The target was a DUF6504 domain-containing protein.

Target sequence: MSKLIDKPIKVQVSGTLNASIPNPVAFRYRDSTFAIRVVEEWKDTGEWWNDEAEKIFYRVAAASPPDDDGRAGARLFEIYQDTRTKRWYLYKAYD

Starting nanobody, numbered sequentially along the chain: QVQLQESGGGSVQAGGSLTLSCAASGYTSSIDLMGWFRQAPGKENEGVAAIEIKSGATTYADSVKGRFTISRDNAKDTVYLRMNSLKPEDTAIYYCASFADEPDSFELKAYWGQGTQVTVSS

This is the structural model for those sequences.
């Protein structure tokens, strides 16, 4: 199950991945900062004839806090960078 | 505003172990996340391990999972990286980093240490 969010976030990058695209390693949303690991990336070229910028999407994994039973899992998010403005957004969160 | 001091680097033979330390000082109350990054000659900086300060949740690069463990001392602003089963490919300068929110910025503020060399000989 996923939840659409599409809200601005702050991201720290560290080096590059494929073909010199950014390698995000942490993001902050509201009052939480998440350490993340890129699982998958892809580009969305947008409608250039309508002045839409290309976006780079990342599926990222972050550790979940342990629940009351002491179990911990991974949380998946999708974040993207607008390549024209260089701003980052949290697009989706998965269960 | 935040100073980071790494220690514990050195030379070790393949299969050996090292523990790195990173002590934070200065305005540390704003730090949400601390971690370790490394840069080998001719390669880009890569994330190794991180720990979220409030939750204790940890994240590792796939290349070090099962071999490295990040932890912190709650009584001190210090994180550790215990590195077991070291390989020549782990040879790099290891940098500690801390991350804090900076108001009026679109970027997450990072503070970096000066780095400590880890050399693993075959």
């Amino acid at each position: 199950m996923s939840k659409l969010i599409d809200k601005p976030i702050k991201v720290q990058v560290s080096g590059t991945l494929n073909a010199s695209i950014p390698n995000p390693v942490a993001f902050r949303y509201r009052d939480s900062t998440f350490a993340i690991r890129v699982v998958e990336e892809w580009k969305d070229t947008g409608e250039w004839w309508n002045d839409e910028a290309e976006k780079i999407f990342y599926r990222v994994a972050a550790a979940s806090p342990p629940d009351d039973d002491g179990r911990a899992g991974a949380r998946l998010f999708e974040i993207y960078q607008d390549t024209r403005t260089k701003r980052w957004y949290l697009y989706k969160a998965y269960d | 505003q935040v100073q980071l001091q790494e220690s514990g680097g050195g030379s070790v033979q393949a299969g050996g172990s090292l523990t790195l330390s990173c002590a934070a000082s200065g305005y540390t109350s704003s730090i949400d996340l601390m971690g370790w990054f490394r840069q080998a000659p001719g390669k880009e900086n890569e994330g190794v391990a991180a720990i979220e300060i409030k939750s204790g949740a940890t994240t590792y690069a796939d290349s070090v999972k099962g071999r490295f463990t990040i932890s912190r001392d709650n009584a001190k602003d210090t994180v550790y990286l215990r590195m077991n089963s070291l390989k020549p490919e782990d040879t790099a300068i290891y940098y500690c980093a801390s991350f804090a929110d900076e108001p009026d910025s679109f970027e997450l503020k990072a503070y970096w240490g000066q780095g400590t060399q880890v050399t693993v000989s075959s």

All structures and effects on binding were computational judgments from structure prediction, not measurements.

## Trial 1: position 105

Changing the binder's serine 105 to asparagine, in CDR3, was predicted to be deleterious. Neither version could be placed reliably on the target, so no contacts explained the result. The starting design remained the current lead.

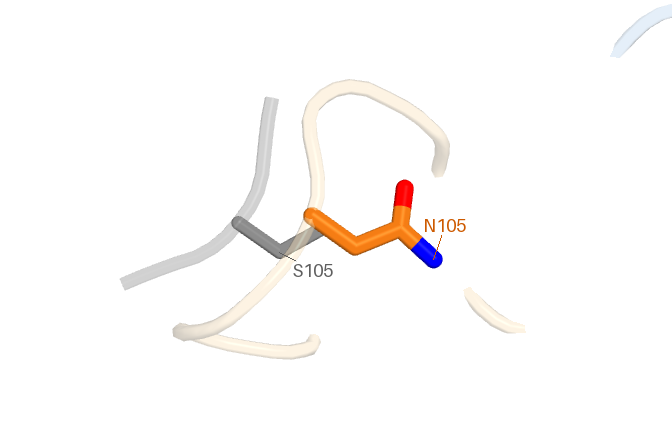
Serine 105 to asparagine, with the old side chain gray and the new one orange; target residues, blue in close-ups, are too distant to appear here. These views use one predicted model apiece and draw its polar contacts as dashes; only those that persist from model to model count as bonds in the text.

## Trial 2: position 57

Alanine 57 to leucine, in CDR2, was predicted to be neutral and was not kept. The binding arrangement stayed uncertain, so the trial said little about this position.

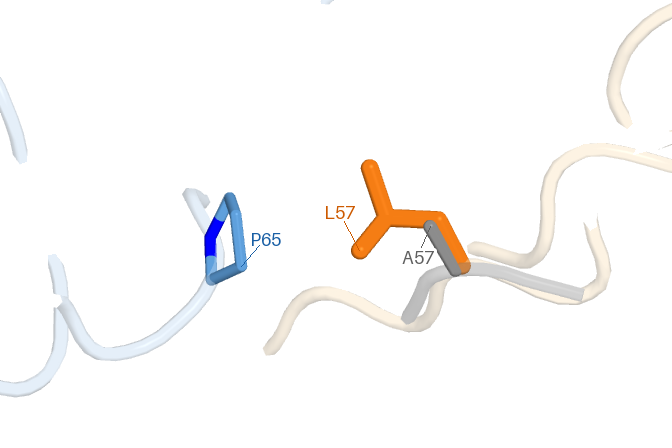
Alanine 57 to leucine near target Pro65, with the old binder superimposed on the new pose.

## Trial 3: positions 58, 59 and 100

Threonine 58 to valine and threonine 59 to isoleucine in CDR2, with alanine 100 to valine in CDR3, ranked higher and became the current lead. The binder now adopted a defined pose, with Ile59 against target Ala35, Ile36, Arg37, Ala62 and Ala63. Its Val58 only grazed the target, and Val100 made no consistent contact. Isoleucine plausibly suited this largely nonpolar patch better than threonine, though its effect was not isolated.

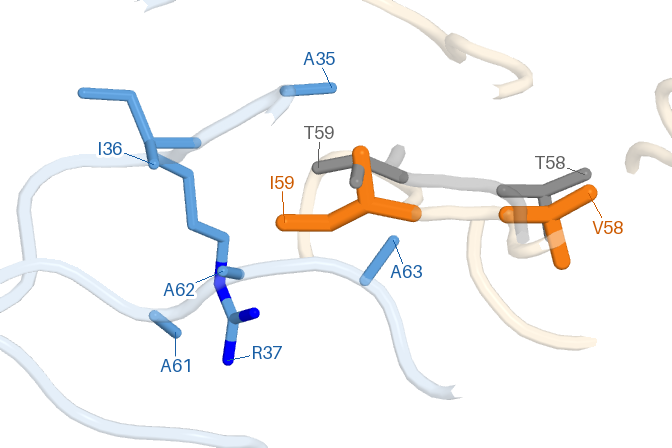
Threonine 59 to isoleucine and threonine 58 to valine, with target Ala35 to Arg37 and Ala61 to Ala63.

## Trial 4: positions 56, 101 and 107

Glycine 56 to proline in CDR2, with aspartate 101 to phenylalanine and glutamate 107 to glutamine in CDR3, was predicted to diminish binding. The pose became uncertain. Binder Asp101 had formed salt bridges with target Lys10 and Arg28, whereas the other two made only marginal contact. Losing those bridges was a likely cause, although proline could also have distorted CDR2.

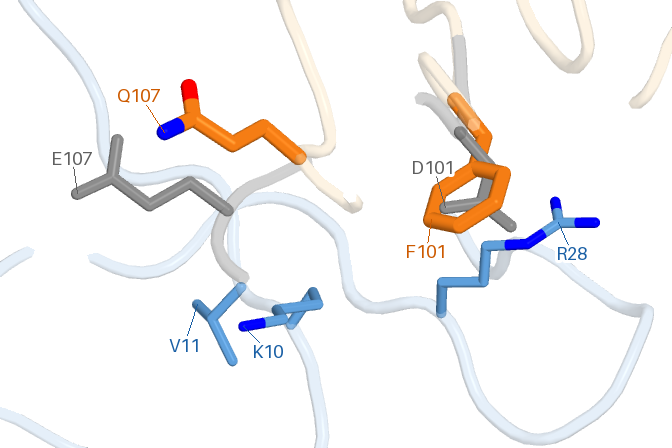
Aspartate 101 to phenylalanine and glutamate 107 to glutamine, with target Lys10, Val11 and Arg28.

## Trial 5: positions 52, 105 and 108

With glutamate 52 to phenylalanine in CDR2, plus serine 105 to glutamate and leucine 108 to valine in CDR3, predicted affinity fell sharply. No dependable pose remained. Binder Leu108 had spanned two target strands, Lys10 to Gln12 and Ala26 to Arg28, and valine may have been too short to do so. The other substitutions could have contributed, since binder Ser105 had made a backbone hydrogen bond with target Lys10 and Glu52 had lightly touched the target.

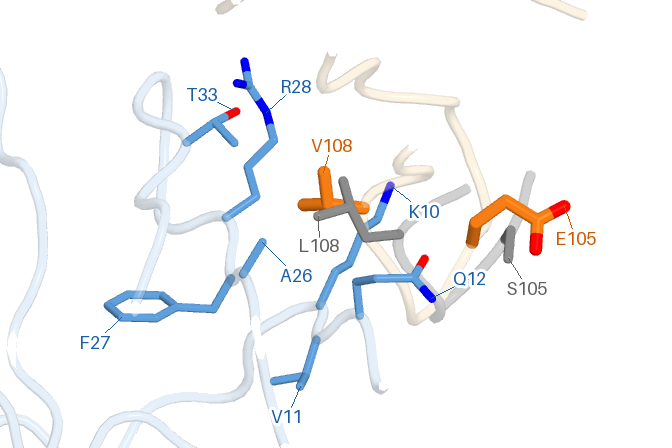
Leucine 108 to valine and serine 105 to glutamate, with target Lys10 to Gln12, Ala26 to Arg28 and Thr33.

## Trial 6: positions 58, 103 and 110

Valine 58 to isoleucine, combined with proline 103 to tyrosine and alanine 110 to aspartate in CDR3, ranked lower. Binder Ala110 had rested against target Gln12, while Val58 and Pro103 had been peripheral. All three replacements were larger, but without a reliable pose the cause remained unclear.

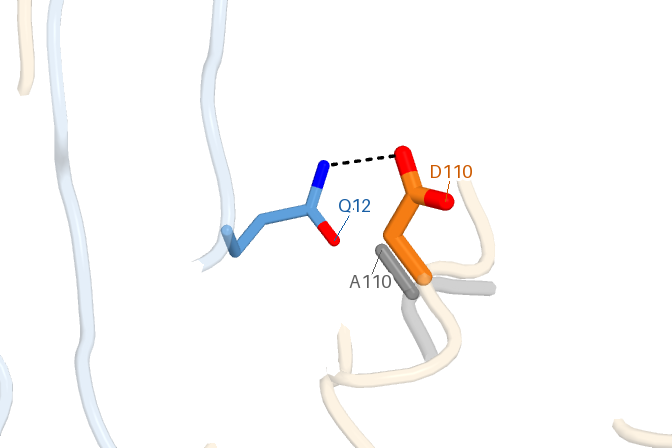
Alanine 110 to aspartate beside target Gln12.

## Trial 7: position 57

Alanine 57 to asparagine was predicted to boost binding greatly and joined the current lead. Like alanine, asparagine lay against the target loop of Ala63, Ser64 and Pro65. Nearby, binder Glu52 and Val58 gained packing against target Ala63 and Pro66, respectively, while binder Leu33 lost its packing against target Thr33. The benefit may have come from a closer seating of CDR2.

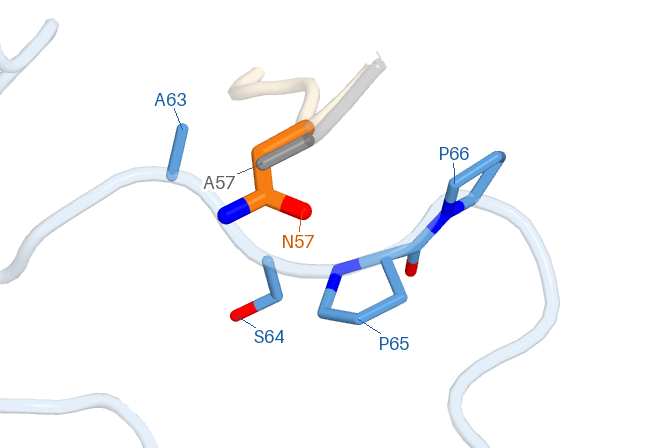
Alanine 57 to asparagine, with target Ala63 to Pro66.

## Trial 8: position 57

Asparagine 57 to glycine ranked far lower. Glycine only skimmed the target loop, and new contacts made by binder Leu33, Leu108 and Ala110 did not compensate. Removing the side chain probably cost packing and loosened CDR2.

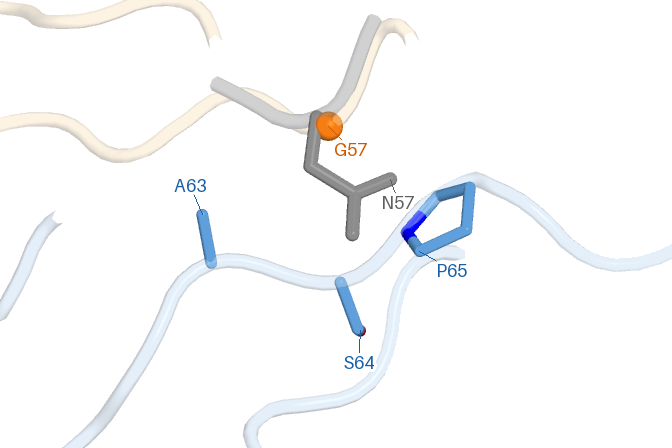
Asparagine 57 to glycine, with target Ala63, Ser64 and Pro65.

## Trial 9: positions 32 and 57

Aspartate 32 to leucine, in CDR1, together with asparagine 57 to histidine, was predicted to be strongly deleterious. The binder could no longer be placed with confidence. Its Asp32 had made a salt bridge with target Arg28 and a hydrogen bond to target Thr33, neither possible for a leucine side chain. Histidine's share of the loss could not be separated.

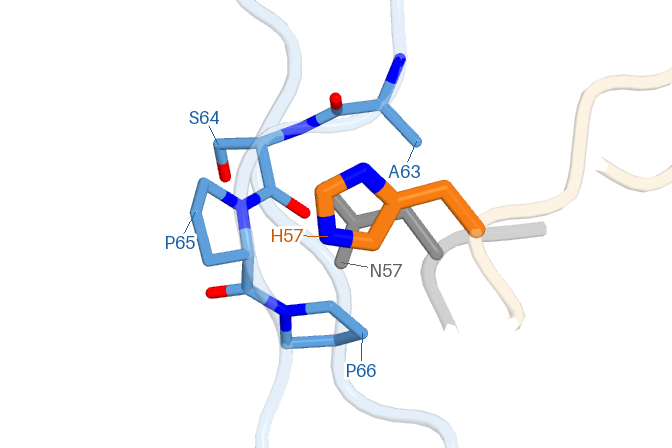
Asparagine 57 to histidine, with target Ala63 to Pro66.

## Trial 10: positions 32 and 58

When aspartate 32 to leucine was paired with valine 58 to threonine, predicted affinity fell steeply. The pose was again unresolved. Binder Val58 had packed against target Pro66 and shared a backbone hydrogen bond with Ser64 in the same loop. Threonine may have weakened that packing, but the substitution shared with trial 9 pointed toward the missing acid.

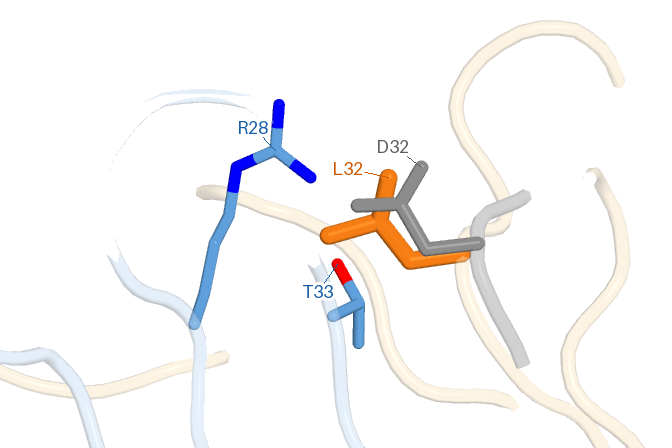
Aspartate 32 to leucine, with target Arg28 and Thr33.

## Trial 11: positions 57 and 103

Asparagine 57 to serine with proline 103 to aspartate ranked much lower and left no trustworthy pose. Serine may have covered the target loop less well. Binder Pro103 had scarcely reached target Lys10, but its rigidity could have helped shape CDR3.

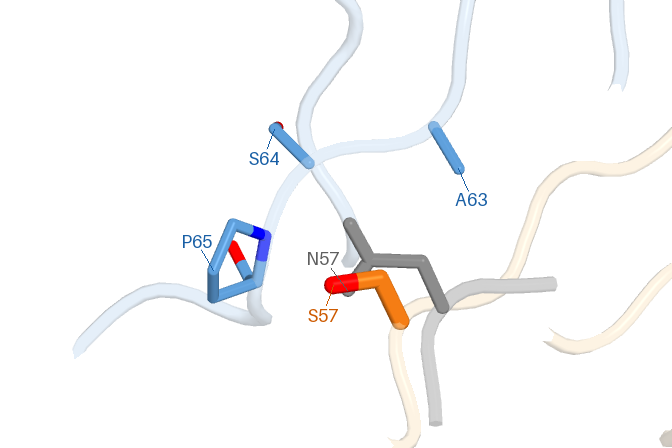
Asparagine 57 to serine, with target Ala63, Ser64 and Pro65.

## Trial 12: position 106

Phenylalanine 106 to glutamate, in CDR3, left predicted affinity about level and was not retained. A salt bridge to target Arg87 replaced packing against that residue. Elsewhere, binder Asp101 gained packing against target Lys10, while binder Lys54 approached the similarly charged target Arg28. These gains and losses may have cancelled.

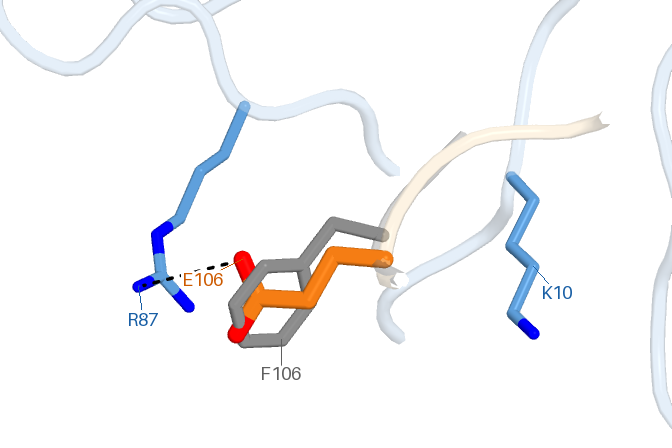
Phenylalanine 106 to glutamate, with target Lys10 and Arg87.

## Trial 13: positions 99, 106 and 108

Phenylalanine 99 to isoleucine, phenylalanine 106 to alanine and leucine 108 to valine, all in CDR3, were together predicted to diminish binding severely. The placement became unreliable. Each substitution shrank a side chain that had touched the target, at Gln12, Arg87 and the two strands, respectively. Valine 108 had also appeared in trial 5, making it a suspect, though it was never tested alone.

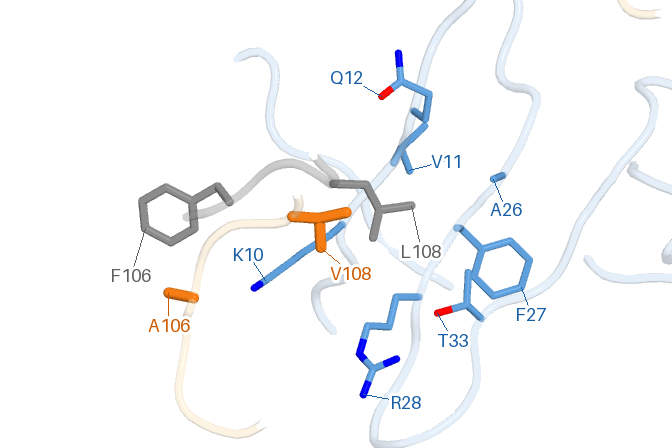
Leucine 108 to valine and phenylalanine 106 to alanine, overlaid on the earlier pose, with target Lys10 to Gln12, Ala26 to Arg28 and Thr33.

## Trial 14: positions 32 and 99

Aspartate 32 to glutamate with phenylalanine 99 to isoleucine was predicted to be beneficial, and both entered the current lead. Binder Glu32 preserved the bonds to target Arg28 and Thr33, Ile99 still met target Gln12, and Leu108 gained packing against target Val11. This suggested a refined fit, which could not be credited to either substitution alone.

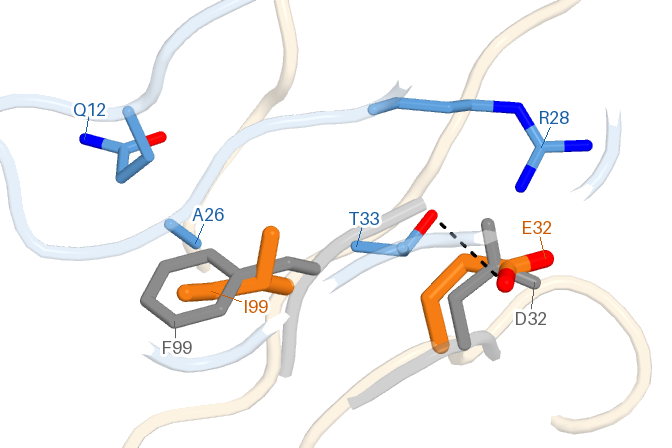
Aspartate 32 to glutamate and phenylalanine 99 to isoleucine, with target Gln12, Ala26, Arg28 and Thr33.

## Trial 15: position 33

Leucine 33 to tyrosine, in CDR1, ranked far lower. Leucine had nestled against target Thr33 and Ala35, whereas the variant had no convincing pose. The aromatic ring was probably too bulky for that space.

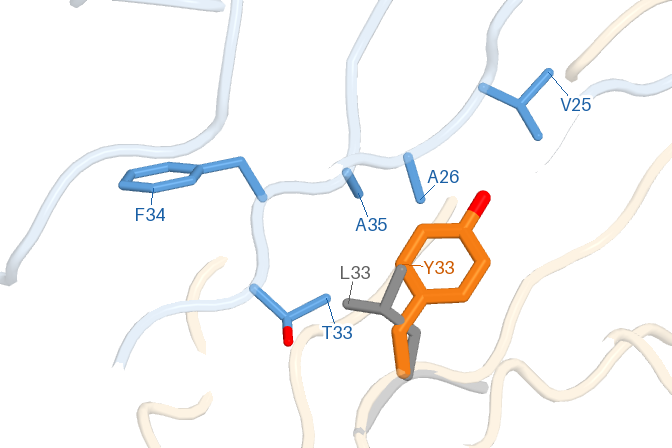
Leucine 33 to tyrosine, with target Val25, Ala26 and Thr33 to Ala35.

## Trial 16: position 106

Phenylalanine 106 to isoleucine was predicted to be neutral, leaving the current lead unchanged. Phenylalanine had only brushed target Lys10 in this design, and isoleucine made similarly faint contact with target Ile9, Lys10 and Arg87, consistent with a tolerant edge position.

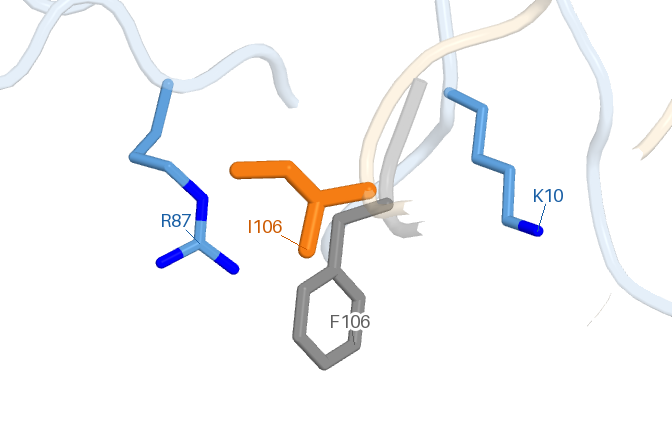
Phenylalanine 106 to isoleucine, with target Lys10 and Arg87.

## Trial 17: position 32

With glutamate 32 to leucine, predicted affinity fell markedly. Leucine still lay against target Arg28 and Thr33, but the salt bridge and hydrogen bond vanished, and binder Leu108 lost its packing against that arginine. This single substitution supported the inference from trials 9 and 10 that nonpolar contact could not replace the acid.

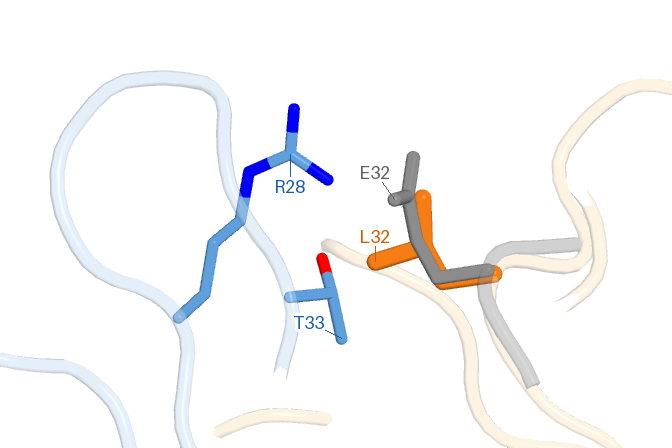
Glutamate 32 to leucine, with target Arg28 and Thr33.

## Trial 18: positions 33 and 107

Leucine 33 to isoleucine with glutamate 107 to aspartate ranked higher, and both were kept. Binder Ile33 maintained contact with target Thr33 and Ala35, while Asp107 stayed peripheral. Binder Ile99 gained packing against target Ala26, and Leu108 formed a backbone-to-backbone hydrogen bond with target Val11. Either substitution may have helped CDR3 settle against the strands.

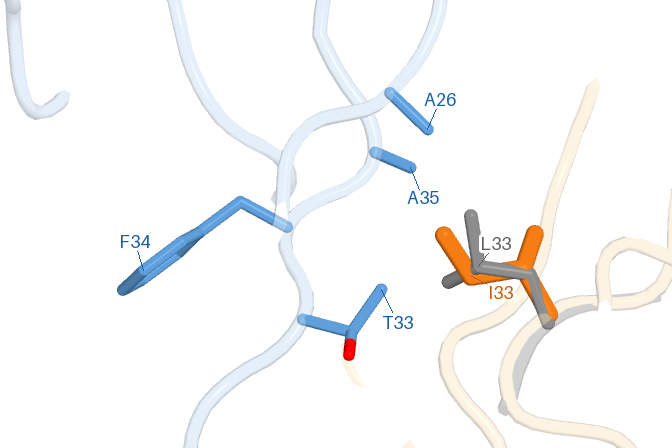
Leucine 33 to isoleucine, with target Ala26 and Thr33 to Ala35.

## The final design and the target's preferences

The design from trial 18 was the best overall, ranking far above the start with a confidently predicted interface. It carried Glu32, Ile33, Asn57, Val58, Ile59, Ile99, Val100 and Asp107.

Final sequence: QVQLQESGGGSVQAGGSLTLSCAASGYTSSIEIMGWFRQAPGKENEGVAAIEIKSGNVIYADSVKGRFTISRDNAKDTVYLRMNSLKPEDTAIYYCASIVDEPDSFDLKAYWGQGTQVTVSS

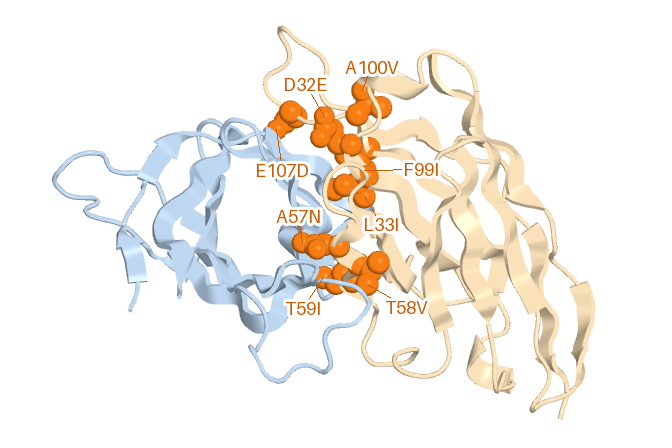
The final complex, with the target pale blue, the binder pale orange and side chains that differ from the start as orange spheres.

The predictions favored acids facing target Arg28 and Lys10, most clearly at binder position 32 and probably at 101. In CDR2, they favored asparagine at 57 against the target's Ala63 to Pro65 loop, followed by nonpolar valine and isoleucine at 58 and 59. Against the target strands, they favored a medium-sized aliphatic residue at binder position 33, a hydrophobic one at 99 and leucine at 108. Support for positions 58, 59, 99, 101 and 108 came only from contacts and combined substitutions.

Binder position 106 tolerated phenylalanine, glutamate or isoleucine. The clearest things to avoid, as predicted, were a nonpolar replacement for the acid at 32, a bulky aromatic at 33 and glycine at 57, with shortening Leu108 a further likely risk.